# Editing an antibody Fv against a TACK group antitoxin

The target is an antitoxin from the TACK group: MPTTIQVSEKTKRELLKFASELQARLGRRVSFDEAIMTLLEERRRVKVARERLRSMKGILRGKKEAVEALISELRAQEVERLERLRRSARETLD

The starting Fv, with its heavy chain (HC) and light chain (LC) each numbered sequentially: VH: EVQLVESGGGLVQPDGSLRLSCAVSGYISSKFAAINWIRQTPGKGLEWVASVFPTDFTFYNPSVKGRITISRDGSKNTFYLQMNSLRAEDTAVYYCAKLRVTLLSMRIDVWGQGTLVTVSS VL: DIQLTQSPSSLSASVGDRVTITCRASKSVYYNGLNDLNWYQQKPGRAPKLLIYAASNLQSGVPSRFSGSGSGTDFTLTISSLQPEDFATYYCQQINIDSSTFGQGTKVEIK

The two are predicted to dock like this:
Amino acid sequence: MPTTIQVSEKTKRELLKFASELQARLGRRVSFDEAIMTLLEERRRVKVARERLRSMKGILRGKKEAVEALISELRAQEVERLERLRRSARETLD
Amino acid sequence: EVQLVESGGGLVQPDGSLRLSCAVSGYISSKFAAINWIRQTPGKGLEWVASVFPTDFTFYNPSVKGRITISRDGSKNTFYLQMNSLRAEDTAVYYCAKLRVTLLSMRIDVWGQGTLVTVSS
Amino acid sequence: DIQLTQSPSSLSASVGDRVTITCRASKSVYYNGLNDLNWYQQKPGRAPKLLIYAASNLQSGVPSRFSGSGSGTDFTLTISSLQPEDFATYYCQQINIDSSTFGQGTKVEIK
Repeated sequence: MPTTIQVSEKTKRELLKFASELQARLGRRVSFDEAIMTLLEERRRVKVARERLRSMKGILRGKKEAVEALISELRAQEVERLERLRRSARETLD
Repeated sequence: EVQLVESGGGLVQPDGSLRLSCAVSGYISSKFAAINWIRQTPGKGLEWVASVFPTDFTFYNPSVKGRITISRDGSKNTFYLQMNSLRAEDTAVYYCAKLRVTLLSMRIDVWGQGTLVTVSS
Repeated sequence: DIQLTQSPSSLSASVGDRVTITCRASKSVYYNGLNDLNWYQQKPGRAPKLLIYAASNLQSGVPSRFSGSGSGTDFTLTISSLQPEDFATYYCQQINIDSSTFGQGTKVEIK
């Protein structure tokens, strides 16, 4: 059952902007509910990734070259993930 | 596509030595990909043996530490498992396997076909 | 060190059945927002094949009838409608960068 929340005009504008960007990426209409849940999931992903990286660096403590290789790999994976998302959005809109 | 092929298995006497090889073919694009050796006893489960990571950083199962060394040919796509002081409990099929590490997961995404090591008197 | 116990050790099922296999860890595998608990399928004479990673993520190319769930110490692999090619042994695995442990396996046989 849907509910309502009160937000400032500024918050509403920012949410509309994000929802519009998400619509372009997905190639379909996006509700505020979907936009908010997407933002919350992205926040969770960032938190989990940070904690994972800290844990791996702890295991590799004292192995500077291995830590550098890990960071380089993870950065490359993030670039590739973002590029896949852009490609998927374009293919859907076409 | 990445493929892994193990070789070097066979019959060996107790307290003997054997070197297994893992030939990697195809493209490995990950800078932090690791090769694992995992063994399986007949009728039993799977047991992780050792891992080697980029820059030749290694980890070993405590059950085999001191008897087993994992290594890599720096100029070739070949990995080795050197096994010394072999015992009957080391009898198993040995798999070479590729570990994929991401921010959100760690998983073995490619396995070789396995090579059988039999330790018998 | 984490030990994984699978249940049941074996089961018999018919094509079309819903099959559920459990994996219990001796201590929590949940760490920093993740459960690095994977599921593999192995057919006789073949190497294992990855099905599920990080508890609930379907590996590319694996049929959607496979799913994983759970957190902490209790994990489940579910096959929603068993197919003839699904008769195999299934293994759970806990993994970290410096260590790995497998369950003892669950054999799924034709009834």

Every structure and binding outcome here comes from computation, not from experiment.

Variant 1. HC S105T + LC D98Q comes out behind the starting design in the prediction. LC D98 rests against target I59, while HC S105 only grazes target R52. Both replacements are modest, adding a methyl group or trading a charge for a longer amide, but neither can be placed reliably, so the contacts leave the loss unexplained. The starting design remains the incumbent.

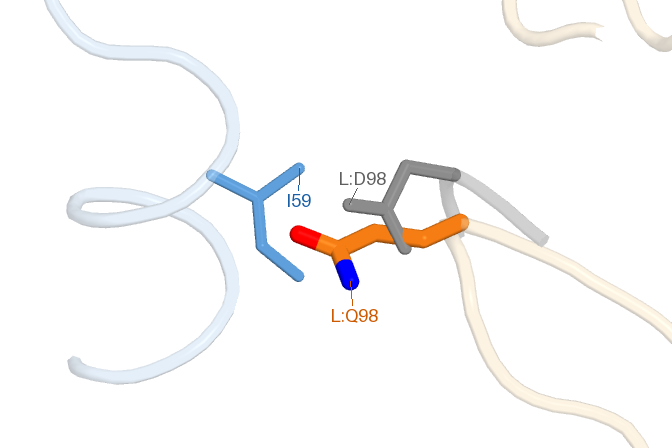
LC D98Q beside target I59, with the old side chain gray, the new one orange and the target's residues blue. Only one of the repeated predictions is pictured each time, with dashes for its possible hydrogen bonds; the discussion ignores those that don't recur across predictions.

Variant 2. HC F57H + LC Y31V is predicted to bind more weakly than the incumbent. HC F57 lies against target L60 and K63, and LC Y31 against target S55. The variant's arrangement is uncertain, but a smaller, more polar histidine and a short valine would plausibly cover less surface than the original rings.

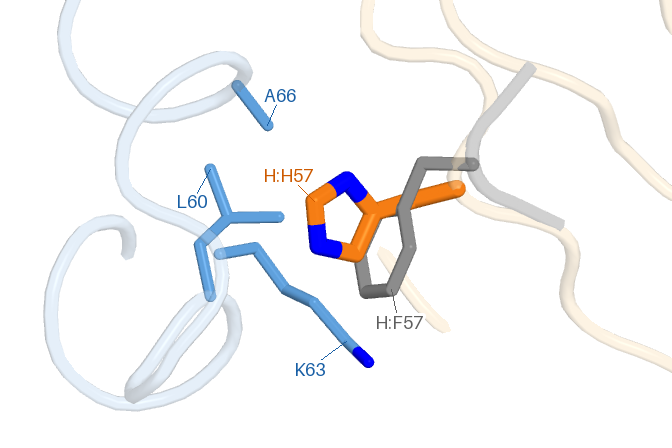
HC F57H near target L60, K63 and A66, with the variant laid onto the incumbent's pose.

Variant 3. LC N32D + LC L34P gives a predicted gain and becomes the incumbent. LC N32 packs against target E51, whereas the aspartate only brushes target S55. At LC 34, leucine meets target V48 and R52, and proline meets target E51 and R52. Elsewhere, HC L104 gains a backbone hydrogen bond to target R52, and HC F57 loses touch with target K63. Proline may stiffen CDR-L1 in a useful shape, though neither edit is tested alone.

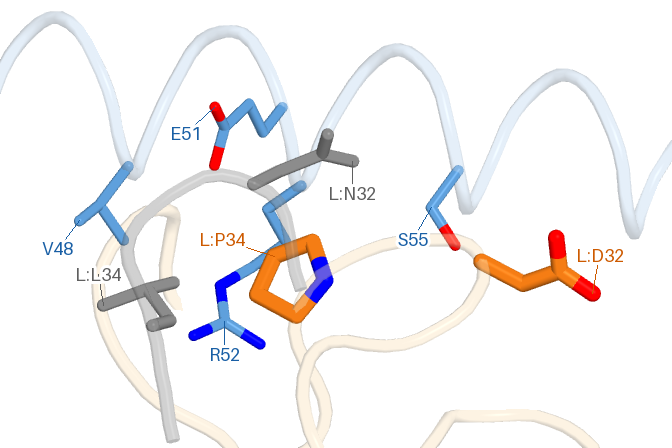
LC N32D + LC L34P near target V48, E51, R52 and S55, with the old binder laid onto the new pose.

Variant 4. HC T102V + HC L103P brings a large predicted loss. In the incumbent, HC T102 contacts target Q77, and HC L103 sits against target A49 and L74 while its backbone hydrogen-bonds to target R52. No dependable pose emerges for the variant. Valine removes a hydroxyl beside a polar partner, and proline shortens the side chain and constrains the backbone, so either could upset the fit of CDR-H3.

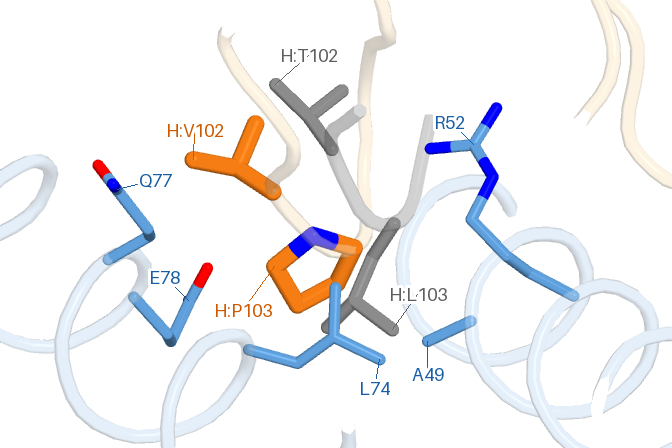
HC T102V + HC L103P with target A49, R52, L74, Q77 and E78.

Variant 5. HC L103R + LC I97F is predicted to destabilize the complex greatly. Both original residues occupy hydrophobic surfaces, HC L103 on target A49 and L74, and LC I97 on target M56, I59 and L60. The new contacts cannot be read with confidence. Arginine probably suits a nonpolar site beside target R52 poorly, and phenylalanine may be too bulky for its place.

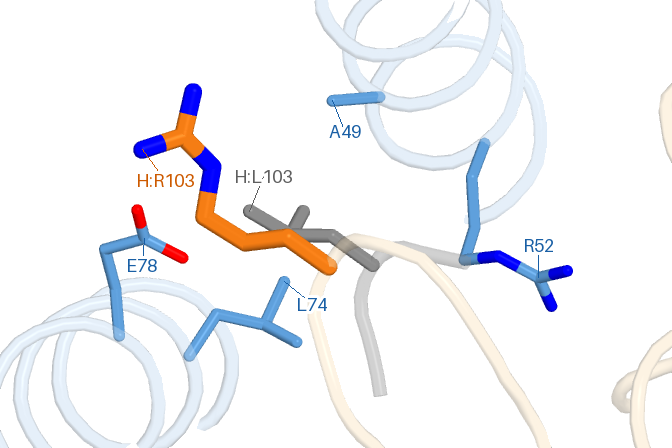
HC L103R among target A49, R52, L74 and E78.

Variant 6. HC A33Y + LC I97S comes out ahead in the prediction, and both edits are carried forward. HC 33 has no consistent target contact before or after. LC 97 gives up its packing on target M56, I59 and L60, and now just skims target S55, M56 and I59. The pose shifts, however: HC F32 gains target M56 and A66, and HC F53 gains target I59. In exchange, HC S30 and HC F32 lose target E73, and HC F57 loses target L60. The smaller serine may let the heavy-chain rings settle onto the hydrophobic surface, or the tyrosine may reshape their surroundings.

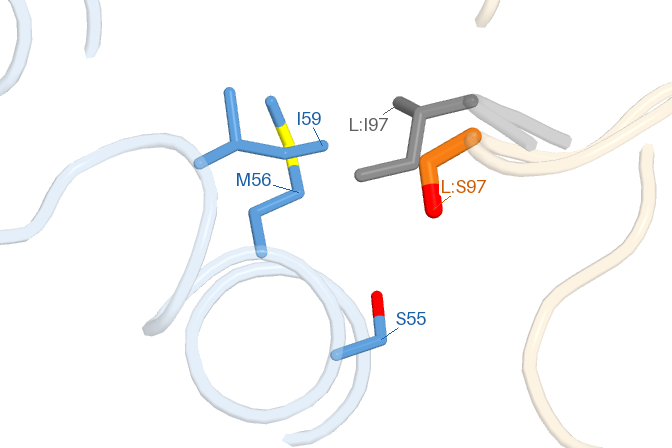
LC I97S near target S55, M56 and I59, with the old binder laid onto the new pose.

Variant 7. HC F57S + HC F59E falls far behind the new incumbent in the prediction. Both phenylalanines press on target I59, and HC F57 also covers target G58. The variant has no trustworthy pose, but a small hydroxyl and a carboxylate are likely poor substitutes for aromatic rings around an isoleucine.

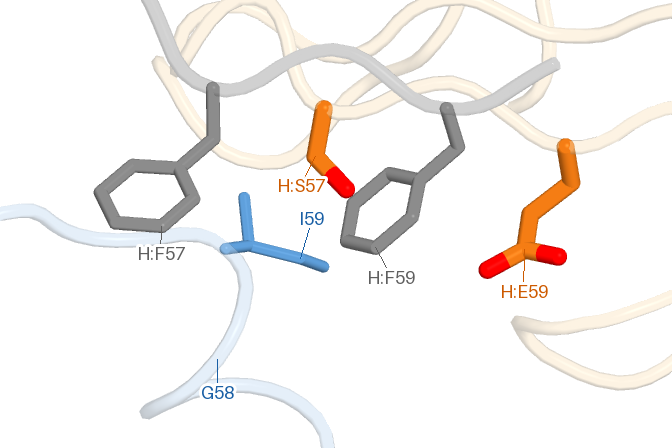
HC F57S + HC F59E beside target G58 and I59.

Variant 8. HC T55E + HC S105R is predicted to bind much more weakly. HC T55 hydrogen-bonds to the backbone of target I59 and packs against target I59 and K63; glutamate keeps only the lysine contact. At HC 105, a serine that grazes target R52 becomes an arginine close to target R44 and R45, where like charges should repel. HC T102 also loses target Q77. A backbone hydrogen bond gained between HC L104 and target R52 apparently cannot compensate.

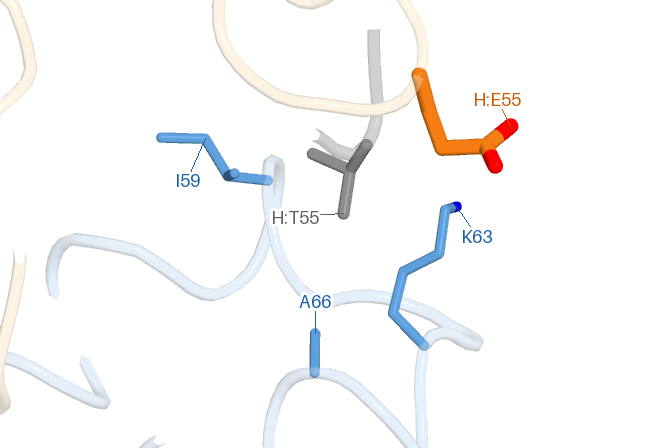
HC T55E with target I59, K63 and A66.

Variant 9. HC F53D + LC D36S produces a large predicted loss. HC F53 leans on target I59, and LC D36 forms a salt bridge with target R52. Where the replacements sit is unclear. One puts a charge on a hydrophobic contact and the other removes the charge from an ion pair, so either could account for the result.

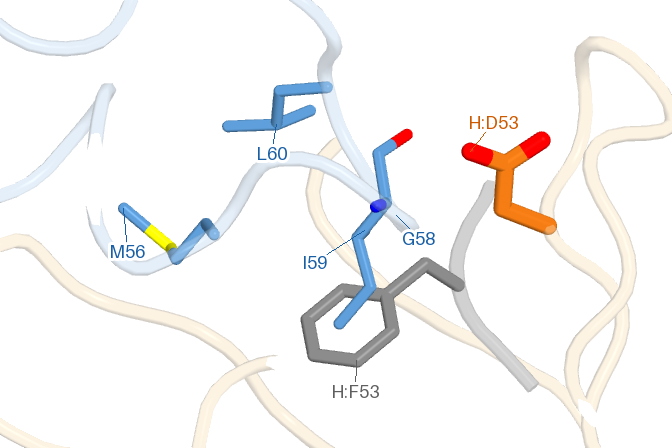
HC F53D near target M56, G58, I59 and L60.

Variant 10. With HC F32Y + HC L103Q, the complex is predicted to be far less stable. HC F32 nestles among target M56, L60, A66 and L70, and HC L103 among target A49, R52, L53 and L70. The modelled variant is too uncertain to interpret, but both edits bring polar groups into largely nonpolar sites, where they may shed water without finding hydrogen-bond partners.

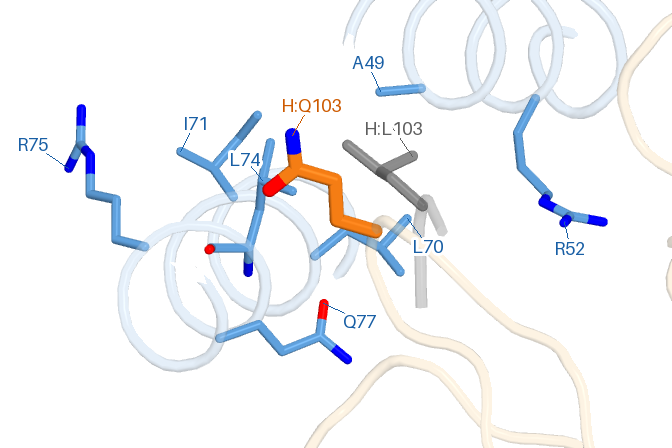
HC L103Q near target A49, R52, L70 and L74, with the variant laid onto the incumbent's pose.

Variant 11. HC T55I + HC S105F comes out behind in the prediction. Isoleucine at HC 55 still touches target K63 but loses both the packing and the backbone hydrogen bond with target I59. HC 105 goes from a glancing contact with target R52 to packing against target Q77. Glutamate and isoleucine at HC 55 forfeit the same interactions, which suggests that threonine's small size and hydroxyl matter, although both variants also change HC 105.

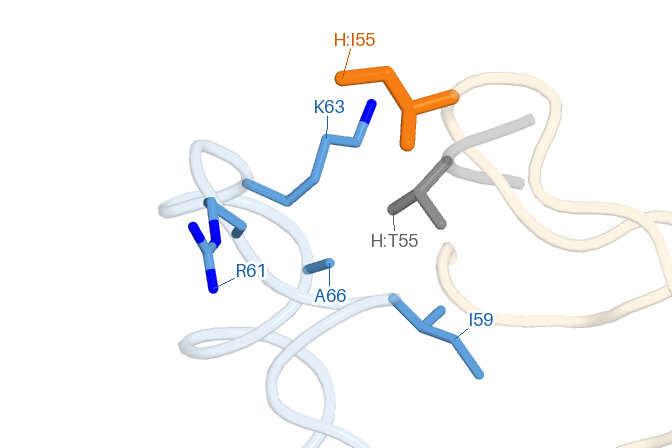
HC T55I with target I59, R61, K63 and A66.

Variant 12. HC L104A + LC G33R is predicted to bind far more weakly. HC L104 spans target R45, V48, A49 and L74, whereas alanine offers only a backbone hydrogen bond to target R52. HC L103 picks up target L74, and LC 33 makes no lasting contact as either residue. The missing leucine bulk is the likelier cause, though replacing a glycine could also strain CDR-L1.

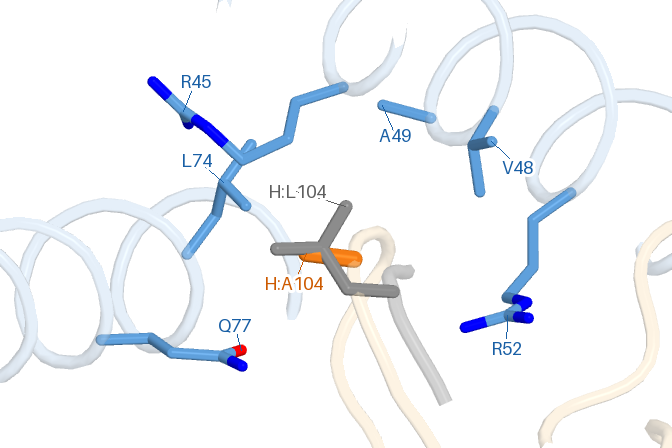
HC L104A among target R45, V48, A49, R52 and L74.

Variant 13. HC L104Y + LC D36E ends up far behind in the prediction. The edits alter the leucine lying on target R45, V48, A49 and L74 and the aspartate paired with target R52, and neither new side chain is placed with confidence. Tyrosine may be too large for the site. Glutamate keeps the charge, but its extra length could misalign the salt bridge.

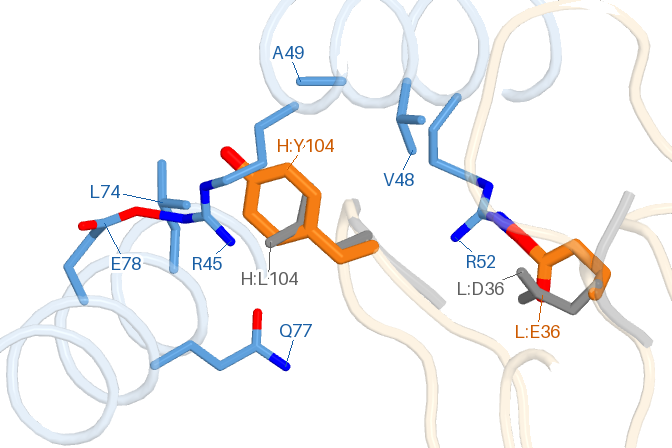
HC L104Y + LC D36E with target R45, V48, A49, R52 and L74.

Variant 14. HC D56G + HC F57Y is predicted to bind more tightly and takes over as the incumbent. Tyrosine at HC 57 covers target G58 and I59 just as phenylalanine does, and HC 56 has no persistent contact in either form. The contacts therefore do not explain the gain. Glycine might relax the CDR-H2 turn while the ring preserves the packing.

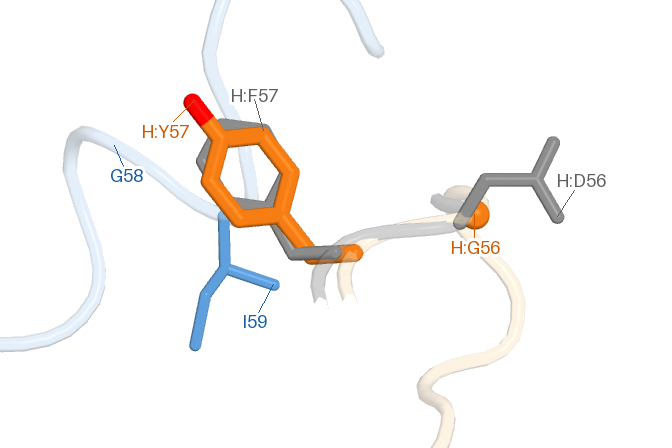
HC D56G + HC F57Y beside target G58 and I59.

Variant 15. HC K31R + LC N35D leads to a large predicted loss. HC K31 rests on target A69, and LC N35 has no regular partner on the target. With no reliable pose for the variant, the contacts cannot say why such conservative edits cost so much.

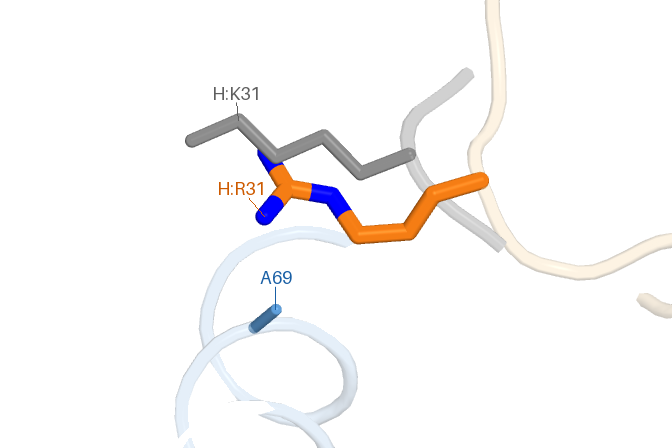
HC K31R next to target A69.

Variant 16. HC F32W + LC N35E is predicted to destabilize the complex strongly. Tryptophan keeps the phenylalanine's contacts with target M56, L60, A66 and L70 and adds target I59 and A69, while LC 35 still has no steady contact. HC F53 gains target M56 and HC T102 gains a backbone hydrogen bond to target R52, but LC P34 loses its packing on that arginine. Wider contact need not mean a better fit: the larger ring may crowd the site. Alternatively, an acid at LC 35 may disturb CDR-L1, which would also fit variant 15.

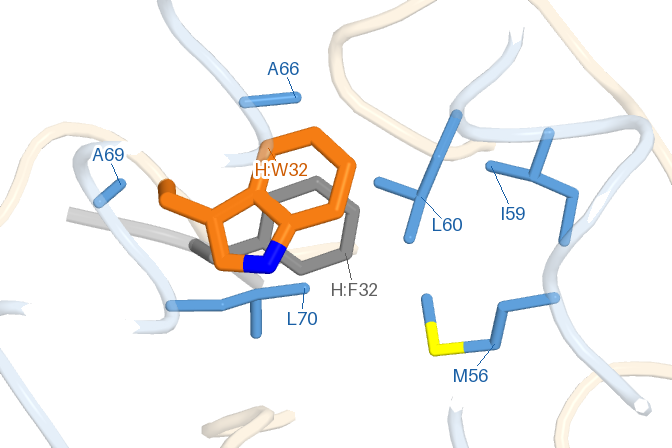
HC F32W among target M56, I59, L60, A66, A69 and L70.

Variant 17. HC Y57F + LC P34L, which restores two starting residues, comes out far behind in the prediction. HC Y57 covers target G58 and I59, while LC P34 packs against target E51 and R52 and hydrogen-bonds to that arginine through its backbone. The variant's geometry is unresolved. Since phenylalanine makes the same contacts as tyrosine in the previous incumbent, suspicion falls on losing the proline, though this pair does not isolate it.

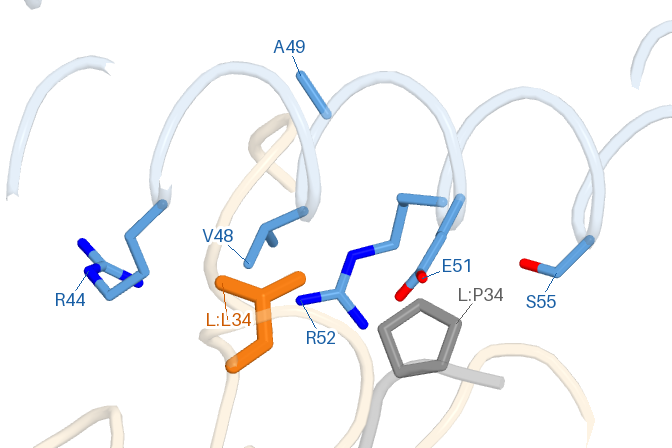
LC P34L near target V48, E51, R52 and S55, with the variant laid onto the incumbent's pose.

Variant 18. HC L103M + HC L104V gives a large predicted loss. HC L103 fits against target A49, R52, L53 and L70, with a backbone hydrogen bond to the arginine, and HC L104 against target R45, V48, A49 and L74. Neither replacement finds a well-defined position. Both are hydrophobic, so shape probably matters too: methionine is longer and more flexible than leucine, and valine is shorter and branches nearer the backbone.

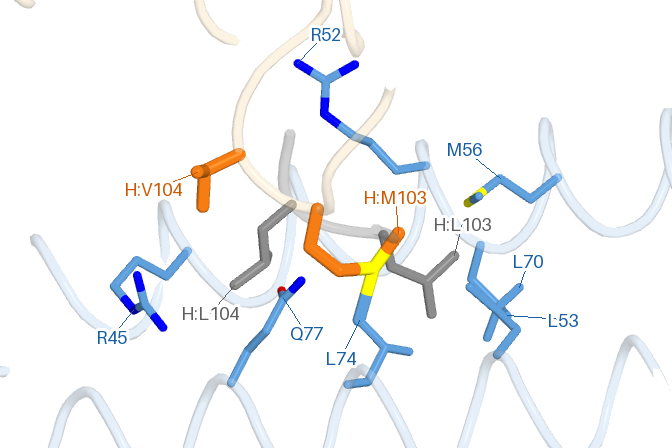
HC L103M + HC L104V with target R45, R52, L53, L70 and L74.

The best design overall is variant 14, which comes out far ahead of the start in the prediction, with an interface modelled at moderate confidence. It carries HC A33Y + HC D56G + HC F57Y + LC N32D + LC L34P + LC I97S.

Its sequence: VH: EVQLVESGGGLVQPDGSLRLSCAVSGYISSKFYAINWIRQTPGKGLEWVASVFPTGYTFYNPSVKGRITISRDGSKNTFYLQMNSLRAEDTAVYYCAKLRVTLLSMRIDVWGQGTLVTVSS VL: DIQLTQSPSSLSASVGDRVTITCRASKSVYYDGPNDLNWYQQKPGRAPKLLIYAASNLQSGVPSRFSGSGSGTDFTLTISSLQPEDFATYYCQQINSDSSTFGQGTKVEIK

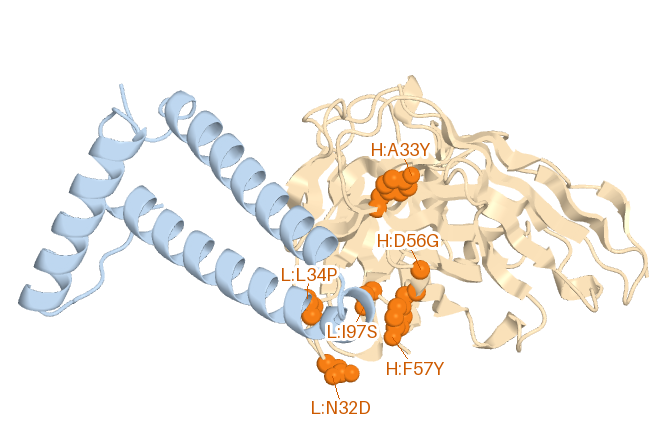
The whole final complex, with the target pale blue, the binder pale orange and the side chains that differ from the start as orange spheres.

The predictions favor a binder that covers this target's hydrophobic helical surface with closely fitting side chains, though paired edits make each single-position preference an inference. Leucines at HC 103 and HC 104 lie across target V48, A49, L53, L70 and L74, and phenylalanine at HC 32 meets target M56, L60, A66 and L70. Around target I59, the predictions favor phenylalanines at HC 53 and HC 59, tyrosine or phenylalanine at HC 57, and a hydrogen-bonding threonine at HC 55. A small serine is accommodated at LC 97.

The main polar anchor is target R52, which takes a salt bridge from LC D36 and backbone hydrogen bonds from HC L103 and LC P34. HC R100, never edited, pairs with target E73. The predictions argue against polar or charged replacements at the hydrophobic contacts, reshaping the CDR-H3 leucines, enlarging HC F32 or HC S105, and placing positive charge near target R44 and R45. In CDR-L1 they favor keeping proline at LC 34 and aspartate at LC 36, and avoiding an acid between them.